The starting design is an 80-residue helical minibinder set against dihydrofolate reductase from Wigglesworthia glossinidia. Its second, third and fourth helices meet the enzyme's helices and loops, largely through nonpolar side chains. All structures and outcomes here are computed, and none has been measured.

Target: MNISIIWAQAKHGVIGYNNSIPWYLPQDLIWFQKNTIYKPVIMGRKTFESIGKPLRNRINIILSKNKKINKNFDKCQFTDDPKKALNFVRTHKEIMIIGGKKIYEIFLPQASTLYITDINALIFGNVFFPHYDKKKWNLVFEKYFLQDYLNLYDVCFKIFKRKNEV

Starting design, the initial lead: MIKKSEAKKILEKLKKALREFLKKYKAGKATPEDVYEIVRLFQEVREKVDPKDAFKFFFQLGPKEIQALKIVVKKIKEME

Folding the sequences together gives this model.
């Protein structure tokens, strides 16, 4: 079972401002769906609230200590235990960690793949992706997309694999 | 910037336009004007709709709307 982390960041590792994401990029939505569809996704409560509903065509696991939010969602599982979250989906080849910051911190030590969107913009925020040793990771995919009428910023999509797993 | 009920109408109009664009495209009837209408609706969302509401809406788009978006992005680059 491979644990992968996917996120988008502005310059300096900004991933959010308080409880919101201060940008919108259709090309990043396309990238996100491509890499997460038909795979289990694990997220925290705040990320789930930001999305509003479970993501379609994916098993959704929400890590939350608040047990009241686990009603009436098809394909949606709630737990307060990261080990139980992984156990729910243990038969899948790849599990996608989609945020937020605390959830990234929990799973980053176990992750073997990073899917990164680097947004070429200086955008104010106060939530940052957790520190990690970049020397332990090999770049295996990189693709640039220029801004257009729909996408206000240039972006670079990157995939990294953890060293010593290849 | 605007009331949530008006924001919802703008967002639903964009969703409907994406679905209609995909139908026209698959039938070989999509035109550059159809692409520009999608662009105009995105600009209206960006100008008038609270980013949090727009974010929720876009993450809830289904496969058909995402397919339409991919085609629109490709067409914009071809039309410049």
């Amino acid at each position: 079972m491979n644990i992968s982390i996917i996120w988008a960041q502005a310059k300096h590792g900004v991933i959010g401002y308080n409880n919101s994401i201060p940008w919108y990029l259709p090309q990043d939505l396309i990238w996100f769906q491509k890499n997460t569809i038909y795979k289990p996704v694990i997220m925290g409560r705040k990320t789930f609230e930001s999305i509003g509903k479970p993501l379609r065509n994916r098993i959704n696991i929400i890590l939350s200590k608040n047990k009241k939010i686990n009603k009436n969602f098809d394909k949606c599982q709630f737990t307060d235990d990261p080990k139980k979250a992984l156990n729910f989906v243990r038969t899948h080849k790849e599990i996608m960690i989609i945020g937020g910051k605390k959830i990234y911190e929990i799973f980053l030590p176990q992750a073997s793949t990073l899917y990164i969107t680097d947004i070429n913009a200086l955008i104010f925020g106060n939530v940052f992706f957790p520190h990690y040793d970049k020397k332990k990771w090999n770049l295996v995919f990189e693709k640039y997309f220029l801004q257009d009428y729909l996408n206000l910023y240039d972006v670079c999509f990157k995939i990294f694999k953890r060293k010593n797993e290849v | 910037m605007i009331k949530k009920s008006e924001a919802k109408k703008i967002l639903e109009k964009l969703k409907k336009a994406l679905r209609e664009f995909l139908k026209k495209y698959k039938a070989g009837k999509a035109t550059p004007e159809d692409v520009y209408e999608i662009v105009r609706l995105f600009q209206e969302v960006r100008e008038k709709v609270d980013p949090k509401d727009a974010f929720k809406f876009f993450f809830q788009l289904g496969p058909k709307e995402i397919q339409a978006l991919k085609i629109v992005v490709k067409k914009i680059k071809e039309m410049e």

The first variant is Val39Ala/Phe58Lys. In the binder, Val39 rests on target Tyr149 and Leu150, and Phe58 on target Tyr24 and Leu29. The pair is a large predicted loss for binding, with no reliable placement on the target. Trimming one hydrophobic contact and putting a charge into another could both contribute.

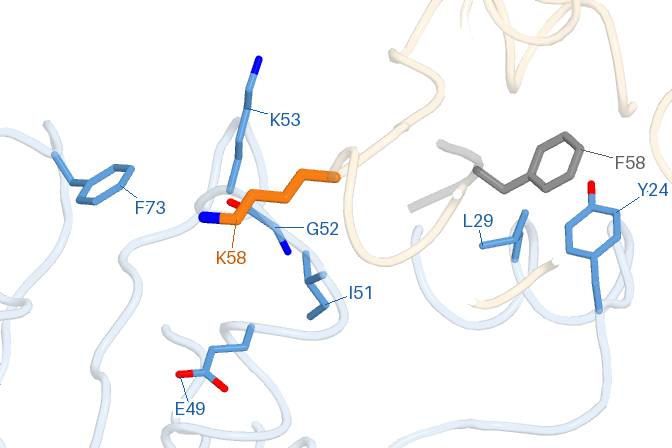
Phe58Lys near target Tyr24 and Leu29, overlaid on the earlier design's pose, with the old side chain gray, the new one orange and target residues blue. Here and below, any dashes link polar atoms that lie close in one sampled model; the text follows the consensus of the predictions, so the two can differ.

Arg46Glu/Phe59Met alters an arginine lying against target Leu152 and a ring contacting target Leu29, Phe32, Ile51 and Leu55. Against the current lead, predicted binding is a tie, so neither mutation is kept. Glu46 meets target Tyr24 instead, while Met59 retains all the ring's partners except Leu29, suggesting that a flexible nonpolar chain can serve here.

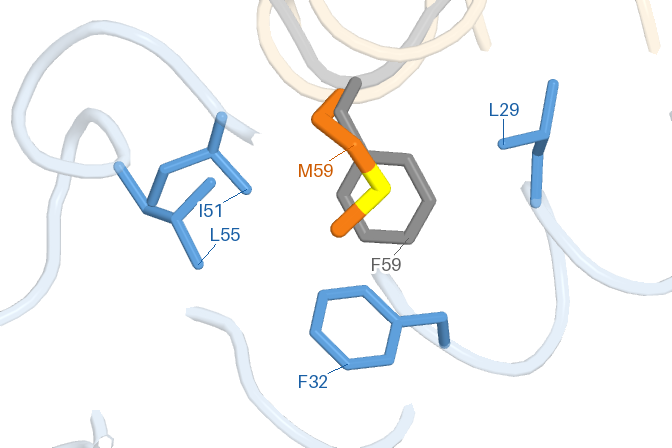
Phe59Met among target Leu29, Phe32, Ile51 and Leu55.

Lys52Leu/Phe58Tyr replaces a lysine resting on target Ser20 and adds a hydroxyl to the ring on target Tyr24 and Leu29. The prediction is sharply reduced binding. Tyr58 keeps both partners, whereas Leu52 only grazes target Asn19 and Ser50. Leucine may suit that polar patch poorly, though the contacts hardly explain so large a drop.

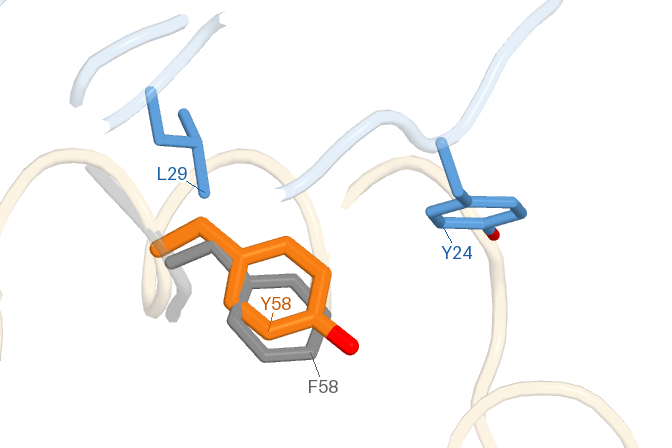
Phe58Tyr beside target Tyr24 and Leu29.

In Arg46Asn/Lys56Pro, the outgoing arginine touches target Leu152, and the lysine touches target Ser50 and Ile51. The modelled interface weakens. Asn46 keeps Leu152 and adds target Tyr24, but Pro56 holds only Ile51, and binder Lys52 leaves target Ser20. Proline, lacking a backbone NH, may disturb the third helix.

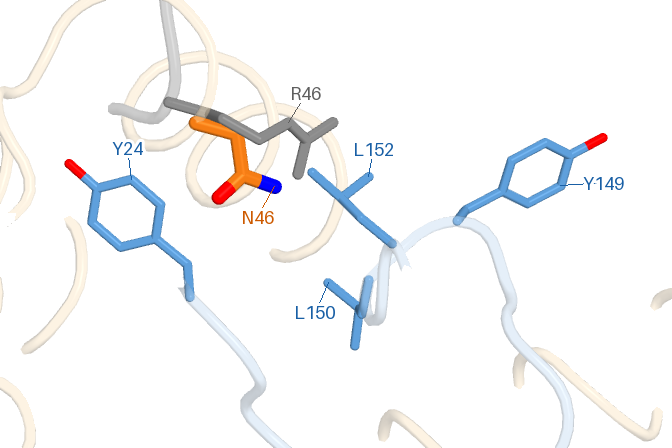
Arg46Asn with target Tyr24, Tyr149, Leu150 and Leu152.

Lys52Glu/Phe58Leu/Gln60Arg revisits the contacts with target Ser20, Tyr24 and Leu29, and changes a glutamine that lies on target Lys53 and hydrogen-bonds to the target's Ile51 backbone. The result is a heavy loss for predicted binding. Arg60 preserves both interactions, but Glu52 scarcely reaches the target and Leu58 loses Leu29. Leucine may be too small to span the ring's two partners.

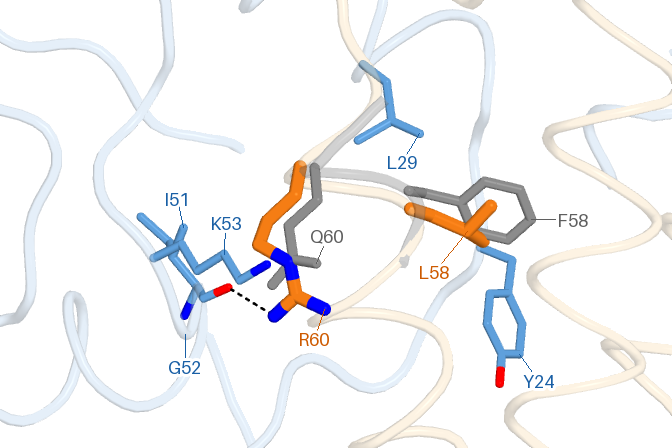
Gln60Arg and Phe58Leu with target Tyr24, Leu29, Ile51 and Lys53.

Phe59Leu/Glu80Gln changes the ring bordered by target Leu29, Phe32, Ile51 and Leu55, along with a terminal glutamate that has no steady partner. The predicted advantage goes to the variant, which becomes the current lead. Leu59 keeps Phe32 and Ile51, Gln80 settles on target Asp148, and the binder's Leu61 backbone hydrogen-bonds to target Gln33. Removing a negative charge near Asp148 plausibly helps, although neither mutation is tested alone.

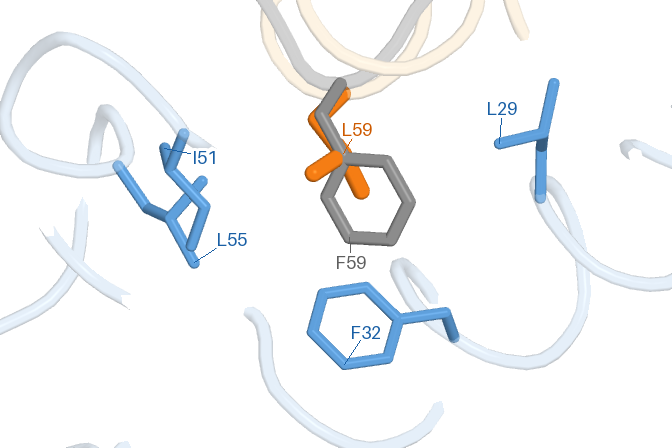
Phe59Leu with target Leu29, Phe32, Ile51 and Leu55.

Next comes Ile2Val/Phe58Lys/Ile76Val. Binder Ile2 makes no lasting contact, Phe58 covers target Tyr24 and Leu29, and Ile76 lies along target Asp148, Tyr149 and Leu150. Predicted binding falls steeply, and no dependable pose emerges. Both variants carrying Lys58 behave this way, which suggests a cost to placing charge on that hydrophobic patch.

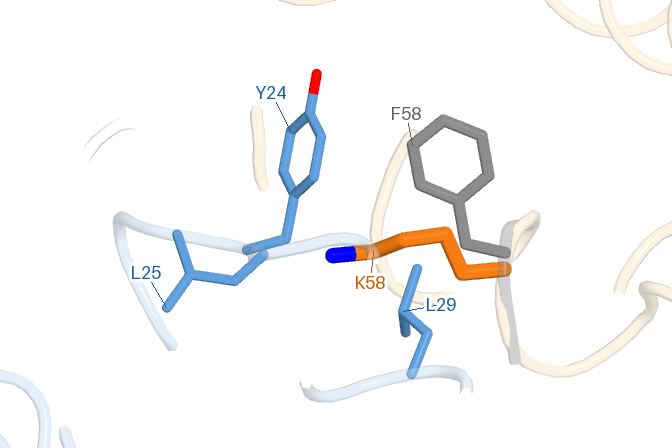
Phe58Lys, overlaid on the earlier design's pose, near target Tyr24, Leu25 and Leu29.

Ile66Gln/Val72Met/Gln80Asn involves an isoleucine on target Ile30 and Gln33, a valine brushing target Leu150, and the glutamine on target Asp148. The modelled interface is greatly weakened, and the binder's position is uncertain. Lost nonpolar packing at 66, crowding at 72 and shorter reach at 80 are all possible causes.

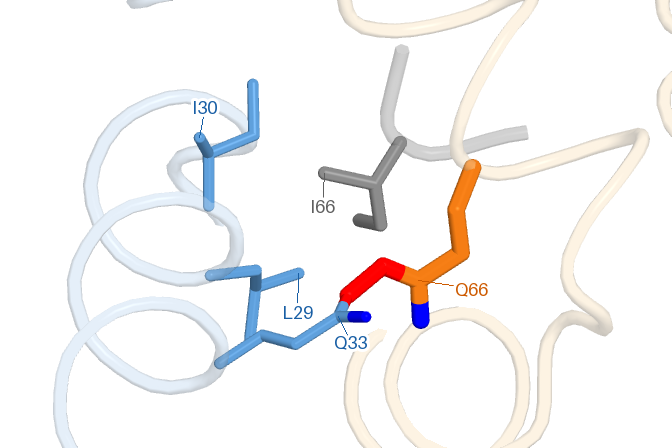
Ile66Gln near target Leu29, Ile30 and Gln33.

Leu59Asn/Gln80Lys replaces the two residues introduced earlier, which touch target Phe32 and Ile51, and target Asp148, respectively. This is a predicted loss for binding. Asn59 retains only Ile51, and Lys80 finds no stable partner despite its charge being opposite to that of Asp148. A small polar amide is probably a poor match for the oily surface around Phe32.

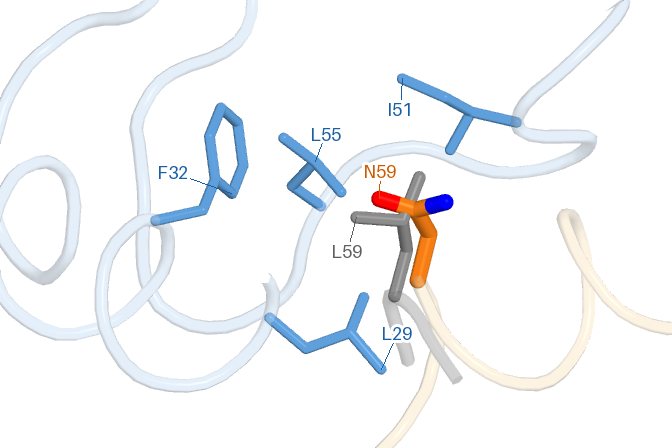
Leu59Asn with target Leu29, Phe32, Ile51 and Leu55.

Tyr36Met/Leu69Tyr exchanges a tyrosine skimming target Tyr149 and a leucine seated on target Pro26 and Ile30. The predicted advantage stays with the current lead. Met36 now packs against Tyr149, and Tyr69 adds hydrogen bonds to target Gln27 and Asn151. However, binder Lys70 leaves Ile30, and binder Arg46 loses a hydrogen bond to the target's Leu150 backbone. The larger ring may win its contacts at its neighbors' expense.

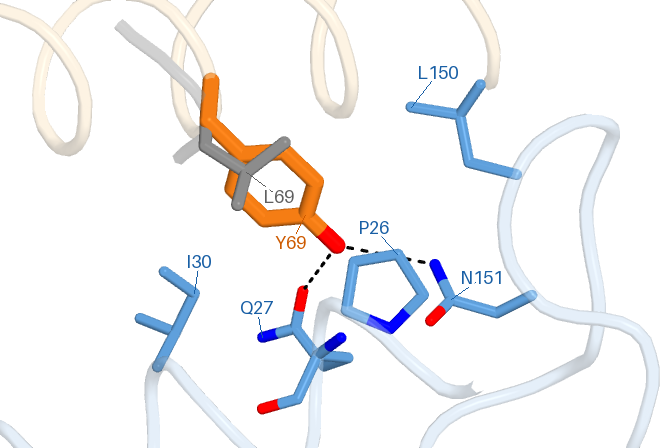
Leu69Tyr with target Pro26, Gln27, Ile30, Leu150 and Asn151.

Val72Ala/Ile76Val/Lys77Arg falls within the fourth helix. Val72 brushes target Leu150, Ile76 lines target residues 148 to 150, and Lys77 forms a salt bridge with target Asp148 and a hydrogen bond to the target's Leu146 backbone. Predicted binding is enhanced, and all three mutations enter the current lead. The smaller residues keep their contacts, while Arg77 retains the salt bridge, lies against target Phe145 and hydrogen-bonds to target Gln27. Its broad guanidinium group, able to engage several partners, may account for the gain.

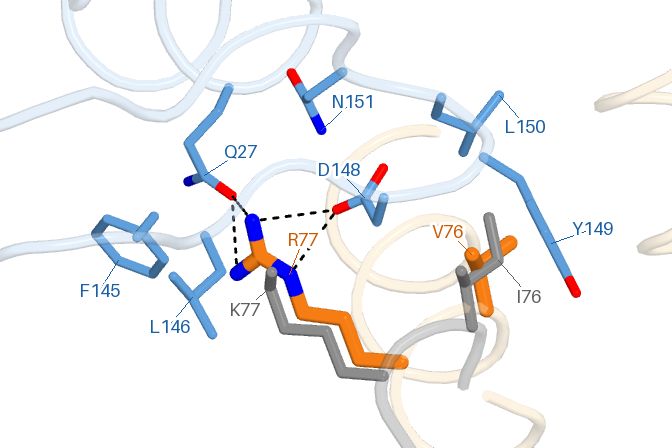
Lys77Arg and Ile76Val with target Gln27, Phe145, Asp148, Tyr149 and Leu150.

In Leu59Met/Gln60His/Ile66Met, the leucine touches target Phe32 and Ile51, the glutamine packs against target Lys53 and hydrogen-bonds to its backbone, and the isoleucine meets target Ile30 and Gln33. The modelled interface strengthens, making this the current lead. Met59 contacts target Phe32 and Leu55, and Met66 keeps its predecessor's partners. His60 lies on target Lys53 and Leu55, hydrogen-bonds to the Ile51 backbone, and binds target Arg56 through its own backbone. A fuller fit along this loop is a likely benefit, though the three mutations share the credit.

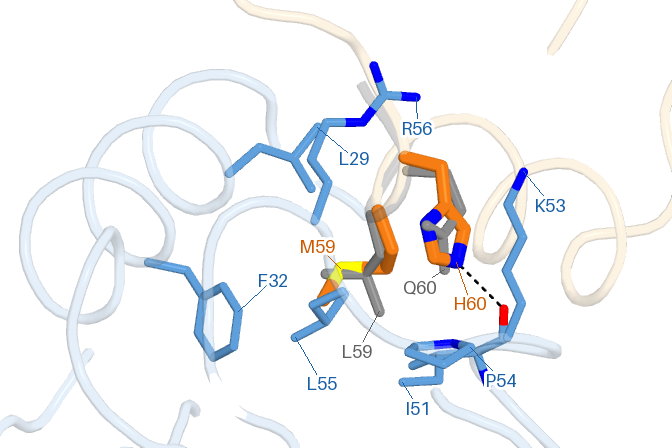
Gln60His and Leu59Met with target Phe32, Ile51, Lys53, Leu55 and Arg56.

Tyr36Leu/Phe42Leu/His60Asn changes a tyrosine now without steady contact, a ring on target Pro26 and Leu150, and the histidine spanning that loop. The combination is a major predicted loss for binding. Leu36 stays unengaged, Leu42 gives up Pro26, and Asn60 loses target Leu55 and Arg56. The smaller side chains probably leave two parts of the interface underfilled.

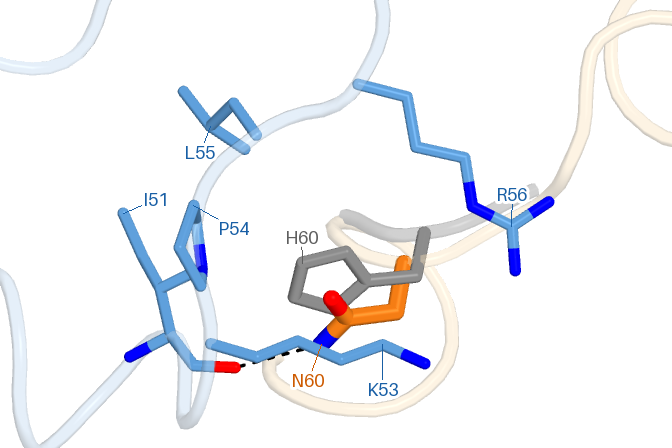
His60Asn with target Ile51, Lys53, Leu55 and Arg56.

Phe58Asp/Leu61Asn/Pro63Val alters the ring on target Tyr24 and Leu29, plus two residues that graze target Arg56. In predicted binding, the current lead is far ahead. Asp58 keeps both neighbors and hydrogen-bonds to Tyr24, while Asn61 makes only glancing contact and Val63 none that lasts. One hydrogen bond probably cannot repay the cost of stripping water from a carboxylate.

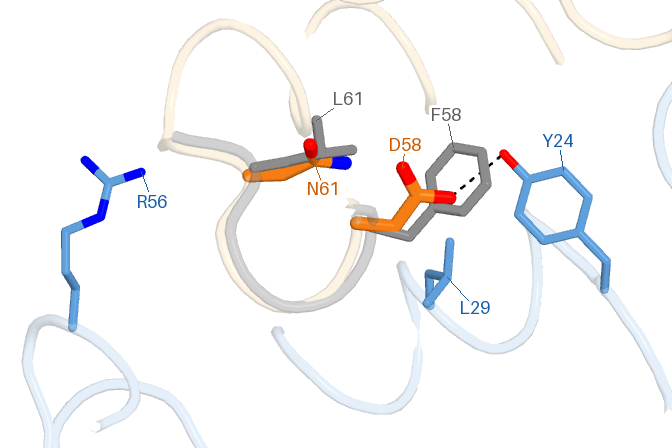
Phe58Asp and Leu61Asn with target Tyr24, Leu29 and Arg56.

Lys52His/Phe58Tyr/Val73Ile involves a lysine now skimming target Asn19 and Ser20, the same ring on target Tyr24 and Leu29, and a valine loosely surrounded by target Pro26 and nearby residues. Predicted binding is essentially unchanged, and the current lead stands. His52 hydrogen-bonds to the Asn19 backbone, Tyr58 keeps both partners and Ile73 rests on Pro26, but binder Arg77 loses its bond to target Gln27. Tyrosine thus appears tolerable at 58 in this setting, so its earlier setback may reflect Lys52Leu or the different background.

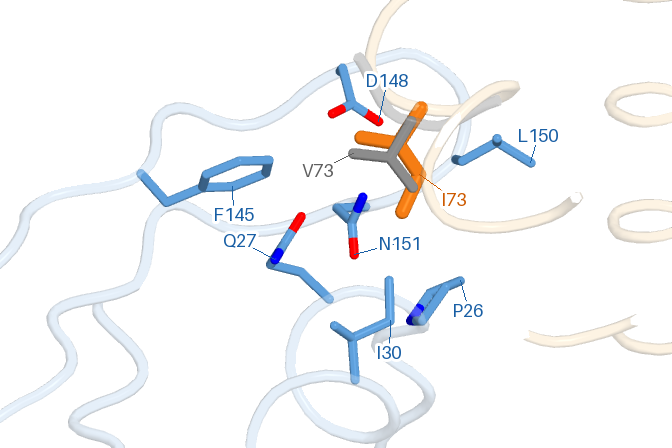
Val73Ile with target Pro26, Gln27, Ile30 and Leu150.

The best design overall carries Phe59Met/Gln60His/Ile66Met/Val72Ala/Ile76Val/Lys77Arg/Glu80Gln. It is predicted to bind far better than the starting design, with a confidently modelled interface.

Final design: MIKKSEAKKILEKLKKALREFLKKYKAGKATPEDVYEIVRLFQEVREKVDPKDAFKFFMHLGPKEMQALKIAVKKVREMQ

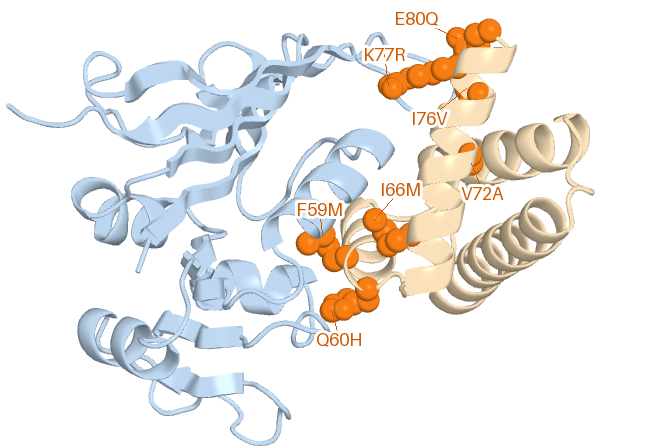
The whole final complex, with the target pale blue, the binder pale orange and side chains that differ from the start as orange spheres.

For this target, the predictions favor a hydrophobic center: an aromatic ring at binder position 58 against target Tyr24 and Leu29, phenylalanine at 42 against Pro26 and Leu150, and methionine or leucine at 59 against Phe32. Nonpolar residues at binder positions 39, 55, 66, 69 and 76 extend that surface. Around it they favor histidine at 60 along the target's Ile51 to Arg56 stretch, and arginine at 77 with neutral glutamine at 80 beside target Asp148. Since every mutation was tested in combination, the cautions are inferences: avoid charge at 58, smaller side chains at 42 and 58, polar amides at 59 and 66, proline at 56 and a bulky ring at 69.